Student: The target is a putative TetR family transcriptional regulator from Actinomycetes. Its site is mostly helical, and the binder is a nanobody, with each chain numbered sequentially.

Target: MGSAERLIASMQELLWERGYSGTSPRAVQEMADVGQGSMYHHFQGKADLAVAAEHLMGRELQTQINERLSSGQTTVDKIAAFLTIDEHVLRGCRLGRLVQDTEVASNDELRAPIQTMFVWIQQNIASTLEDGRSNGEIRPDANIEALAATILAVRQGAYVLARAAQSEEPFRKAADGLIEMLTHGVCV

Starting binder: QVQLQESGGGLVQAGGSLRVSCAASGRLYRLYDIAWFRQAPGKEREFLAAMLSFDETEYGDSVRGRFTISRDYAKNSVDLQLDGLRPEDTAVYYCAAGLIGFFSEDPESFGYWGQGTQVTVSS

Backbone model:
């Protein structure tokens, strides 16, 4: 694995562990075992390395989300699989955690990949729900876009609750509650 | 640590269509953008299209809306749909992998290449 690849992977891990403001270029260089000269051969600075790491994070999440939304037999099963993705609940959402960093939120370059990924997630949830509607599993009058936004919002809030409690239990409760609401209020 | 395998080439009549696929594998394949190039005999490799993050795409000028790149998440492949084929599209079609954040249409920006698949368009 080359030095650019090690730098991107290390930045991704540190962004998740420490956030953008909490991650120094030196910490990334140390984790990647890469010298300062080699880093600046590949990257203009912390921000463009972080953008590359955000793209890697997004691709890893896309793979996980597509696997979950493709699993199961019913639309509700697919949404349930999406809601229970992630064995690292207490670390927080990779995307949600980053956007809460003021330096990220105020910098269009750092924010844009996160925003694009949230849009992509909502579009894929909506596509899953629309297939369910077309198959007769979902009420014909369901507001698909609003449901997709709600599902993602509940998952983000679930991370916050779990982190505050230092327990995965609030995450599971929120996911279970949403599945119950979908099953009784949205499914045919 | 990226392996690329093309498939789907062959012989087709002018005006026809063909779909070529690039399967990516290996421990680090997610660190790479996938692009399609082609090379006709005696010519330099020509950029056709790239699949970037978040399903963003780039196209070379020469394809003029005839080619469509797409990602198949189930097969873990990046496919190129070749429509309205002409005899001048005859070439070996290659997929290539370039590191995230370093996109360029220049073949030298891509560190990994497949073996290529022949596309032959007869008149």
């Amino acid at each position: 694995m080359g030095s650019a690849e090690r730098l991107i992977a290390s930045m991704q891990e540190l962004l998740w562990e420490r956030g953008y403001s909490g991650t120094s270029p030196r910490a990334v260089q140390e984790m990647a075992d890469v010298g300062q000269g080699s880093m600046y051969h590949h990257f203009q600075g912390k921000a463009d390395l972080a953008v590359a790491a955000e793209h890697l994070m997004g691709r890893e999440l896309q793979t996980q989300i597509n696997e979950r939304l493709s699993s199961g037999q019913t639309t509700v099963d697919k949404i349930a699989a999406f809601l229970t993705i992630d064995e690292h609940v207490l670390r927080g959402c990779r995307l949600g955690r980053l956007v809460q960093d003021t330096e990220v939120a105020s910098n269009d370059e750092l924010r844009a990949p996160i925003q694009t990924m949230f849009v992509w997630i909502q579009q894929n949830i909506a596509s899953t729900l629309e297939d369910g509607r077309s198959n007769g599993e979902i009420r014909p009058d369901a507001n698909i876009e609003a449901l997709a936004a709600t599902i993602l919002a509940v998952r983000q809030g679930a991370y916050v609750l779990a982190r505050a409690a230092q327990s995965e239990e609030p995450f599971r409760k929120a996911a279970d509650g949403l599945i119950e609401m979908l099953t009784h209020g949205v499914c045919v | 640590q990226v392996q690329l395998q093309e498939s789907g080439g062959g012989l087709v009549q002018a005006g026809g269509s063909l779909r070529v696929s690039c399967a990516a594998s290996g421990r680090l394949y997610r660190l790479y953008d996938i692009a399609w190039f082609r090379q006709a005999p005696g010519k330099e490799r020509e950029f056709l299209a790239a699949m970037l993050s978040f399903d963003e795409t780039e196209y070379g000028d020469s394809v003029r809306g005839r080619f469509t790149i797409s990602r198949d998440y189930a097969k873990n492949s990046v496919d190129l749909q070749l429509d309205g084929l002409r005899p001048e599209d005859t070439a070996v079609y290659y997929c290539a992998a370039g590191l995230i954040g370093f996109f360029s249409e220049d073949p030298e920006s891509f560190g990994y290449w497949g073996q290529g698949t022949q596309v032959t368009v007869s008149s």

How should I read the outcomes?

Tutor: Structures and outcomes alike are computed, not measured. Each step mutates the best design so far, the parent, and is compared with it.

Student: What does Y32W+L99N do? Binder Y32 hydrogen-bonds to target E5 and, through backbone, R59, while binder L99 lies against target A4, E5 and I8.

Tutor: The predicted effect is negative, so the parent stays. No reliable pose emerges; losing either the tyrosine hydroxyl or the leucine's hydrophobic contact could be responsible.

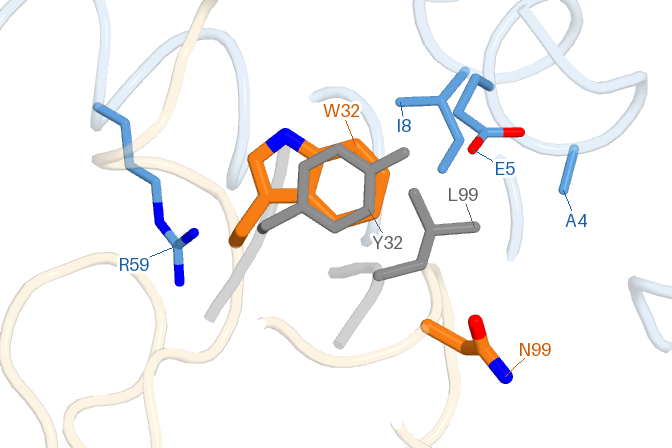
Y32W+L99N is overlaid on the parent's pose, with old side chains gray, new ones orange, and target A4, E5, I8 and R59 blue. Here and below, any dashes link polar atoms that lie close in one sampled model; some don't hold up in repeat predictions, and the text doesn't count them.

Student: And R30D+S53T? Binder R30 touches target E60 and hydrogen-bonds to T63; binder S53 hydrogen-bonds to target H55 and R59.

Tutor: This scores above the parent and replaces it. D30 makes a backbone hydrogen bond with target R59, T53 keeps the bond to H55, and binder F54 gains a backbone bond with target Q62. Threonine's branching may steady CDR2, but neither mutation is isolated.

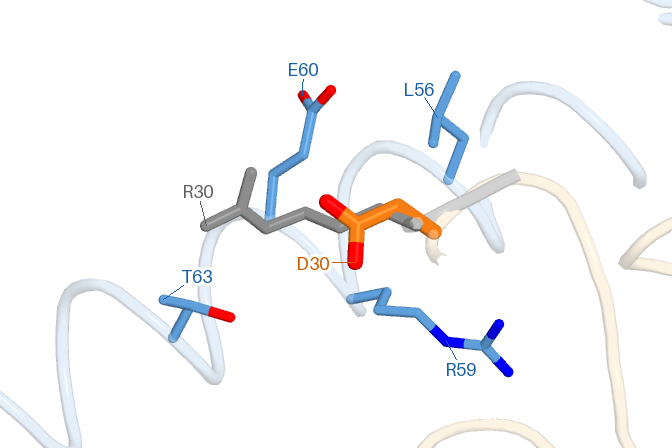
R30D is shown beside target L56, R59, E60 and T63.

Student: What about L28W+D30Q in CDR1? L28 grazes target M1, and D30 has that backbone bond.

Tutor: The result is about level, and neither is kept. W28 reaches target M1 and A9, while Q30 retains the bond and adds contacts with target R59, E60 and T63. Extra contacts need not improve a design.

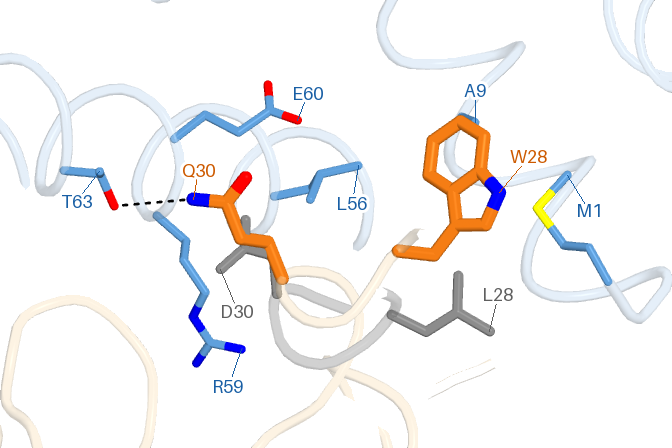
L28W+D30Q appears with target M1, A9, R59, E60 and T63.

Student: Y32L+L52G changes the tyrosine bonded to target E5 and a CDR2 leucine that brushes target R59. What happens?

Tutor: It is predicted to bind far worse, with no dependable placement. Both replacements of Y32 remove its hydroxyl, suggesting that bond matters, though glycine could also loosen CDR2.

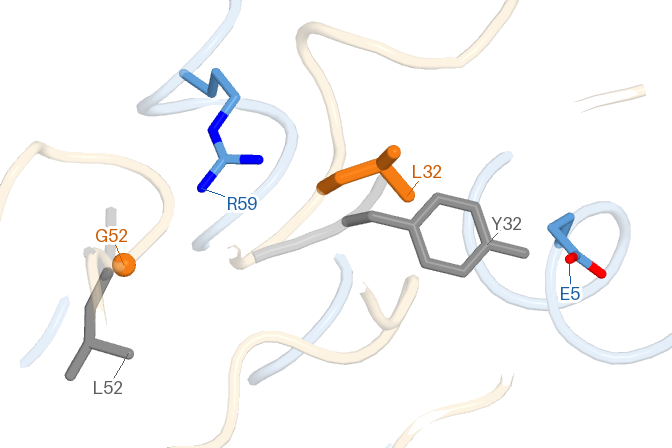
Y32L+L52G is overlaid on the parent's pose near target E5 and R59.

Student: And D30S+G111A? D30 has its backbone bond with target R59; G111, in CDR3, has no steady contact.

Tutor: The predicted effect is neutral, so the parent stands. S30 only skims target L56, R59 and E60, and binder F54 loses its bond with target Q62. Both backbone bonds seem dispensable.

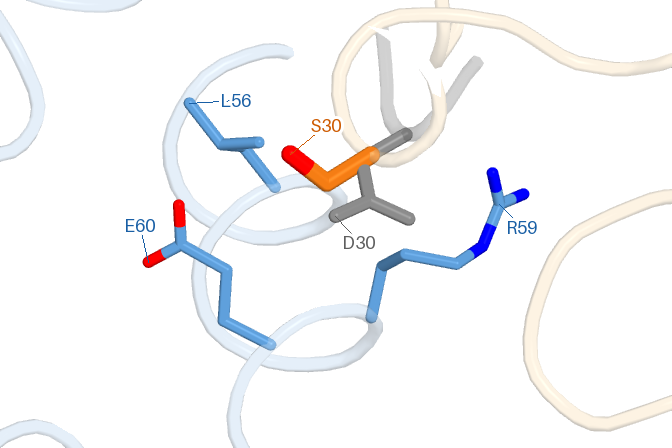
D30S is shown near target L56, R59 and E60.

Student: How does L99Y+I100M fare? In CDR3, L99 rests on target E5 and I8, and I100 on target H55 and R59.

Tutor: It scores far below the parent, and its pose is uncertain. These helical surfaces may prefer compact, branched side chains to a ring or a longer, flexible chain.

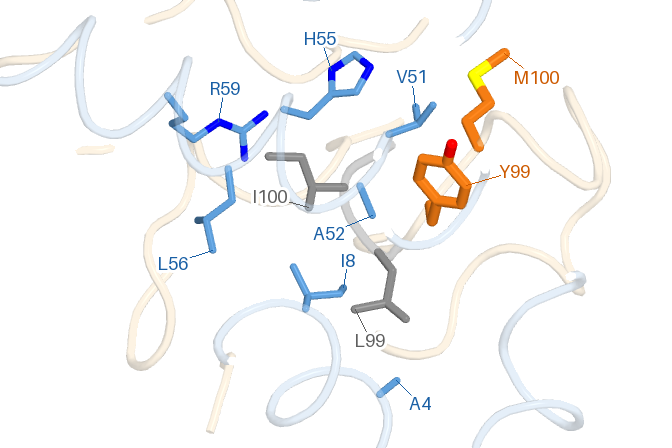
L99Y+I100M is overlaid on the parent's pose near target I8, H55, L56 and R59.

Student: What of D33E+F54Y? D33 forms a salt bridge with target R59, and F54 nestles among target G58, P113, T116 and M117.

Tutor: The predicted effect is strongly negative, leaving no trustworthy pose. Even conservative mutations alter geometry: glutamate may misalign the bridge, or the added hydroxyl may fit poorly in a largely nonpolar patch.

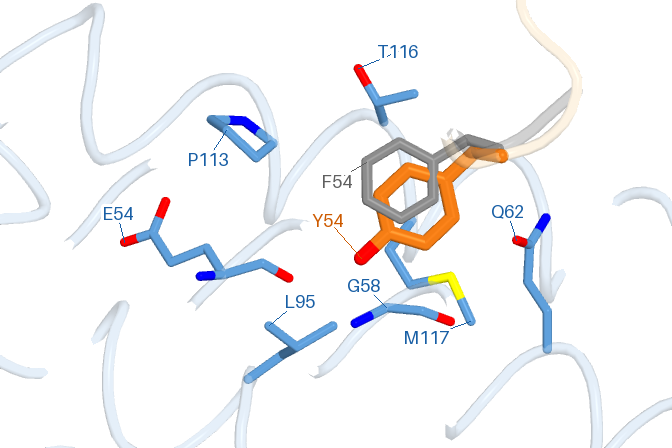
F54Y is overlaid on the parent's pose among target G58, Q62, P113, T116 and M117.

Student: And I100F+Y112F? I100 sits against target H55 and R59, while binder Y112 just reaches target E5.

Tutor: This pair is predicted to bind far worse and cannot be placed reliably. A ring may be too bulky at binder position 100, although Y112F could contribute.

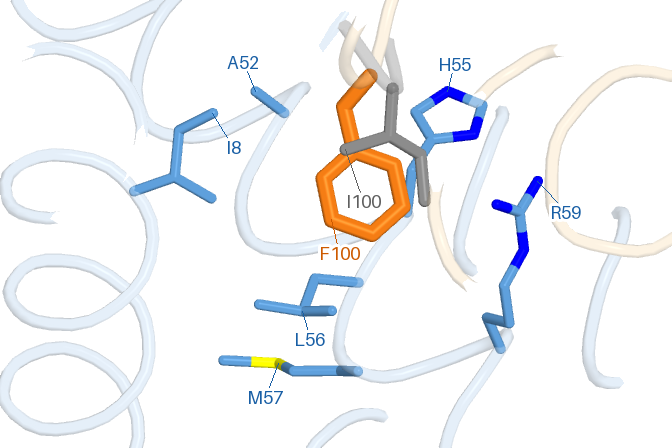
I100F is overlaid on the parent's pose near target A52, H55, L56 and R59.

Student: F102R changes a CDR3 residue that leans on target F43. What follows?

Tutor: The predicted effect is positive, and this becomes the parent. R102 still touches F43, and adds a salt bridge to target D48 and a hydrogen bond to the backbone of target H42. Arginine probably suits this spot because its long stem preserves packing while its charged tip reaches the acid.

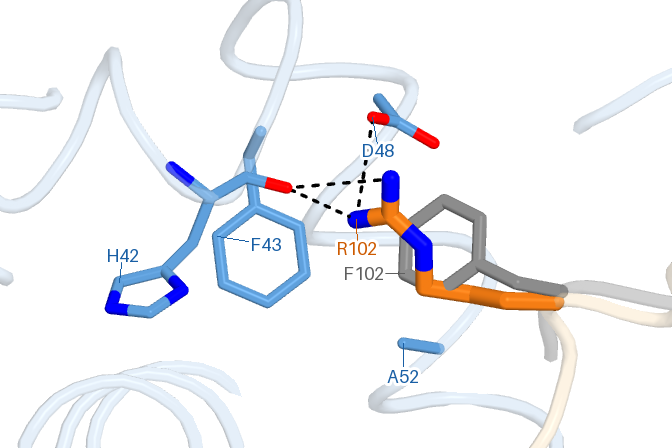
F102R is shown with target H42, F43, D48 and A52.

Student: What about T53V+I100Y? T53 hydrogen-bonds to target H55, and I100 contacts target H55, L56 and R59.

Tutor: It scores far below the parent, without a convincing pose. Valine cannot make threonine's hydrogen bond, and tyrosine again puts a ring at position 100; either could hurt.

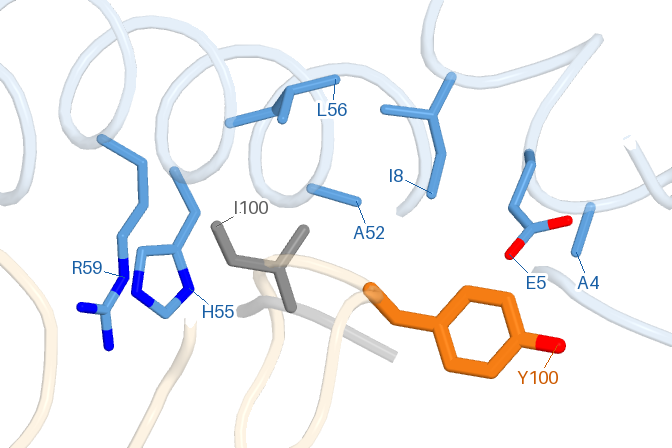
I100Y appears near target I8, A52, H55, L56 and R59.

Student: And L31R+I100T? Binder L31 covers target E5, I8 and L56, sharing L56 with binder I100.

Tutor: Predicted binding is far worse, and the placement is unresolved. Both mutations add polarity, which plausibly weakens the hydrophobic contact around target L56.

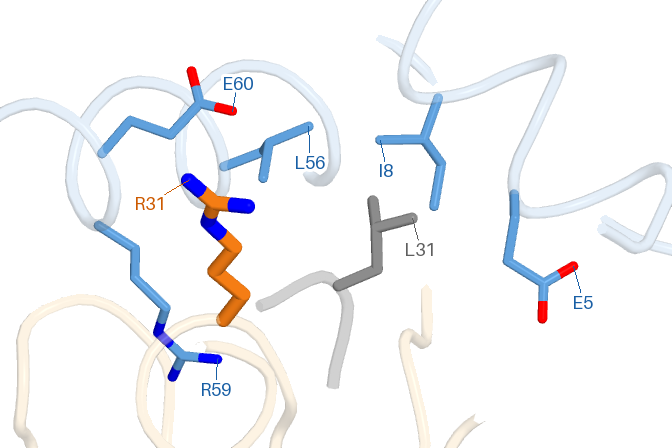
L31R is overlaid on the parent's pose near target E5, I8, L56, R59 and E60.

Student: What does G101A+S109K do in CDR3? G101 lightly touches target H55, and S109 has no stable partner.

Tutor: It is predicted to bind better, and both mutations carry forward. A101 fits against target A52 and H55, and binder Y73 gains contact with target N66. K109 makes no steady contact, so alanine filling a small gap is the likelier explanation, though not an isolated one.

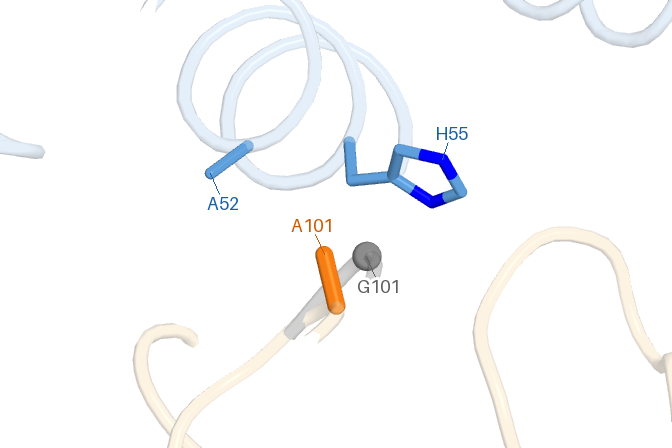
G101A is shown beside target A52 and H55.

Student: And G98I+G111A, at two CDR3 glycines without lasting target contacts?

Tutor: It scores about the same, so the parent remains. Neither new side chain engages the target, which may explain the tolerance.

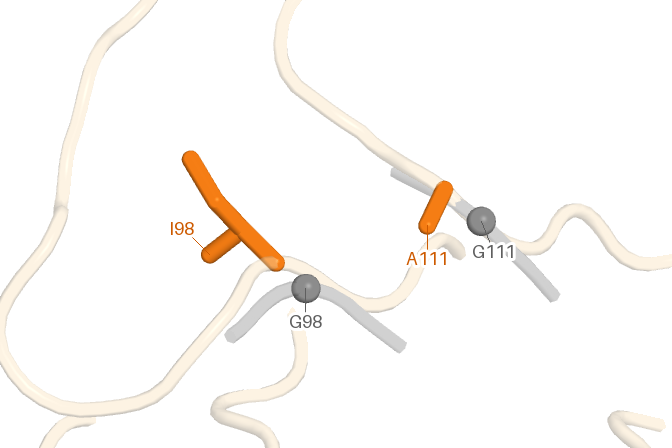
G98I+G111A is shown with no target residue close enough to draw.

Student: How about D30W+I100D? D30 lies against target R59 and the like-charged E60; I100 lies against target H55, L56 and R59.

Tutor: The predicted effect is strongly negative, with no clear pose. Burying a charge in place of isoleucine is probably costly, and tryptophan's bulk may add to that.

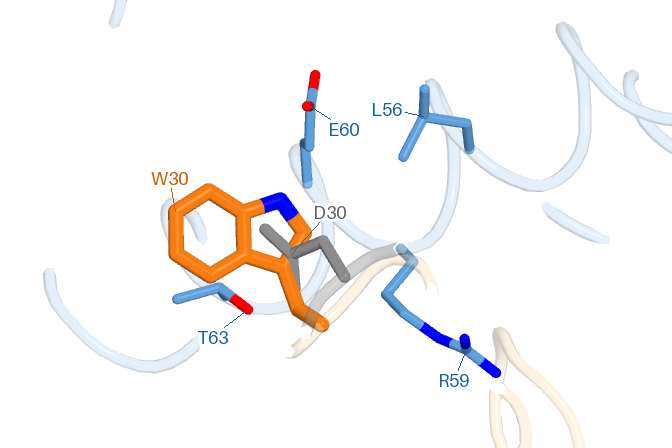
D30W is overlaid on the parent's pose near target L56, R59, E60 and T63.

Student: What of R27K, where the CDR1 arginine has no consistent target contact?

Tutor: Predicted binding is essentially unchanged, and it is not kept. Binder Q1 picks up target M1, but K27 finds no partner. Retaining the charge away from the interface probably changes little.

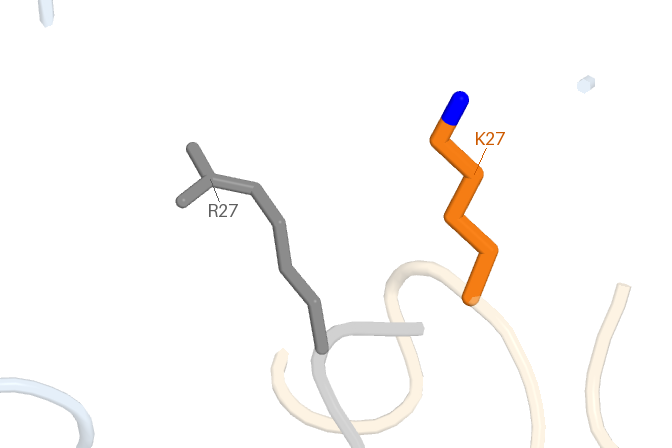
R27K is shown with the parent overlaid on the new pose and no target residue close enough to draw.

Student: And L31N+F54H? L31 touches target M1, E5, I8 and L56; F54 touches target H55, G58, P113, T116 and M117.

Tutor: This scores far below the parent and lacks a credible pose. Both patches likely need hydrophobic partners, though the two losses cannot be separated.

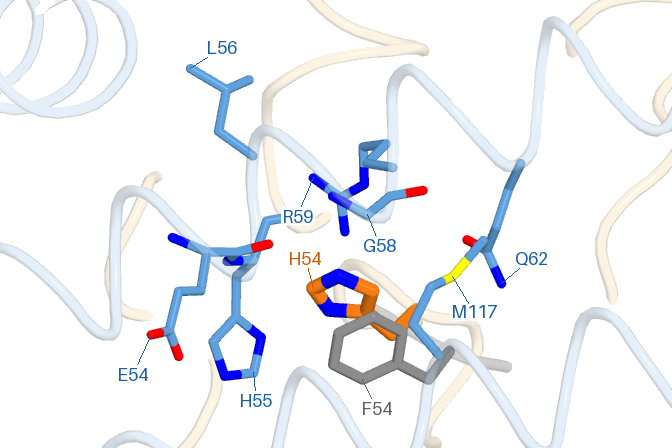
F54H is overlaid on the parent's pose near target H55, G58, Q62 and M117.

Student: What happens with D30V+D33W? D30 sits by target R59 and E60, and D33 pairs with the charge on R59.

Tutor: It is predicted to bind far worse. V30 contacts target L56 and E60, while W33 hardly reaches R59. Since position 30 has tolerated other residues, the lost salt bridge is the likelier cause.

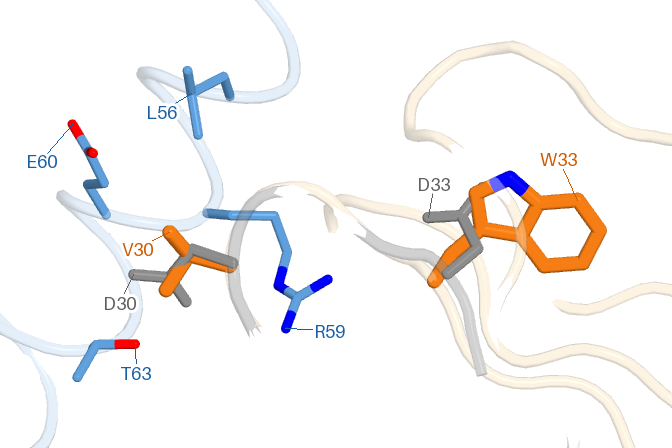
D30V+D33W appears with target L56, R59, E60 and T63.

Student: And A101G+R102L? A101 meets target A52 and H55; R102 touches target F43 and bridges to D48.

Tutor: The predicted effect is strongly negative. G101 only grazes target V51 and H55, and L102 touches target F43 and D48 without a salt bridge. Contacts shift elsewhere too, with binder Y73 leaving target N66. Losing the methyl and the charge plausibly loosens CDR3's hold.

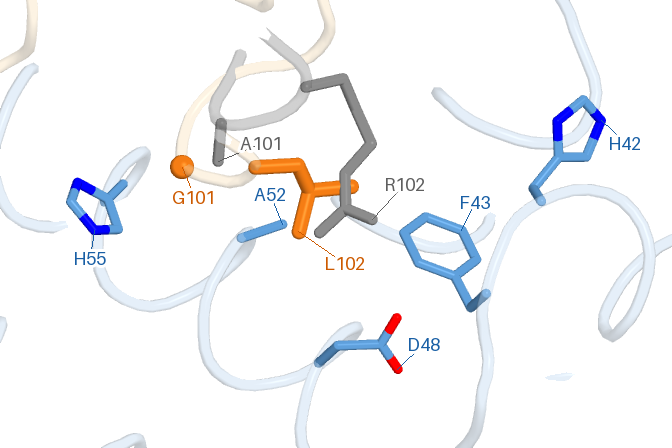
A101G+R102L is shown with target H42, F43, D48, A52 and H55.

Student: Which design is best overall?

Tutor: The one carrying R30D+S53T+G101A+F102R+S109K, which scores far above the start and has a confidently predicted interface.

Final binder: QVQLQESGGGLVQAGGSLRVSCAASGRLYDLYDIAWFRQAPGKEREFLAAMLTFDETEYGDSVRGRFTISRDYAKNSVDLQLDGLRPEDTAVYYCAAGLIARFSEDPEKFGYWGQGTQVTVSS

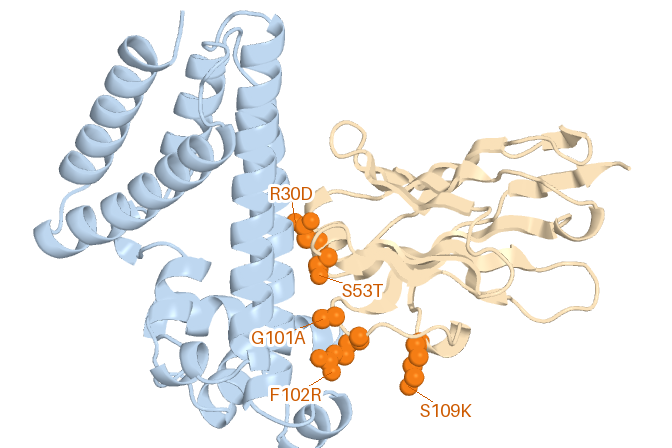
The final complex shows the target in pale blue and the binder in pale orange, with side chains that differ from the start as orange spheres.

Student: So what does this target want from a binder?

Tutor: The predictions favor hydrophobic residues at the center: binder L31 and L99 around target I8, binder I100 against target H55, L56 and R59, and binder F54 by target P113 and M117. A small alanine at 101 suits target A52 and H55.

Around these, they favor matched polar partners: binder Y32 for target E5, binder D33 for target R59, binder T53 for target H55, and binder R102 for target D48. Only the R102 gain comes from a single mutation, so the other preferences are less certain. Binder positions 27, 28, 98 and 111 appear tolerant, as does 30 for aspartate, glutamine or serine.

They argue against rings, methionine or polar residues at 100, added polarity at 31, 54 or 99, replacing Y32, and disturbing either salt bridge.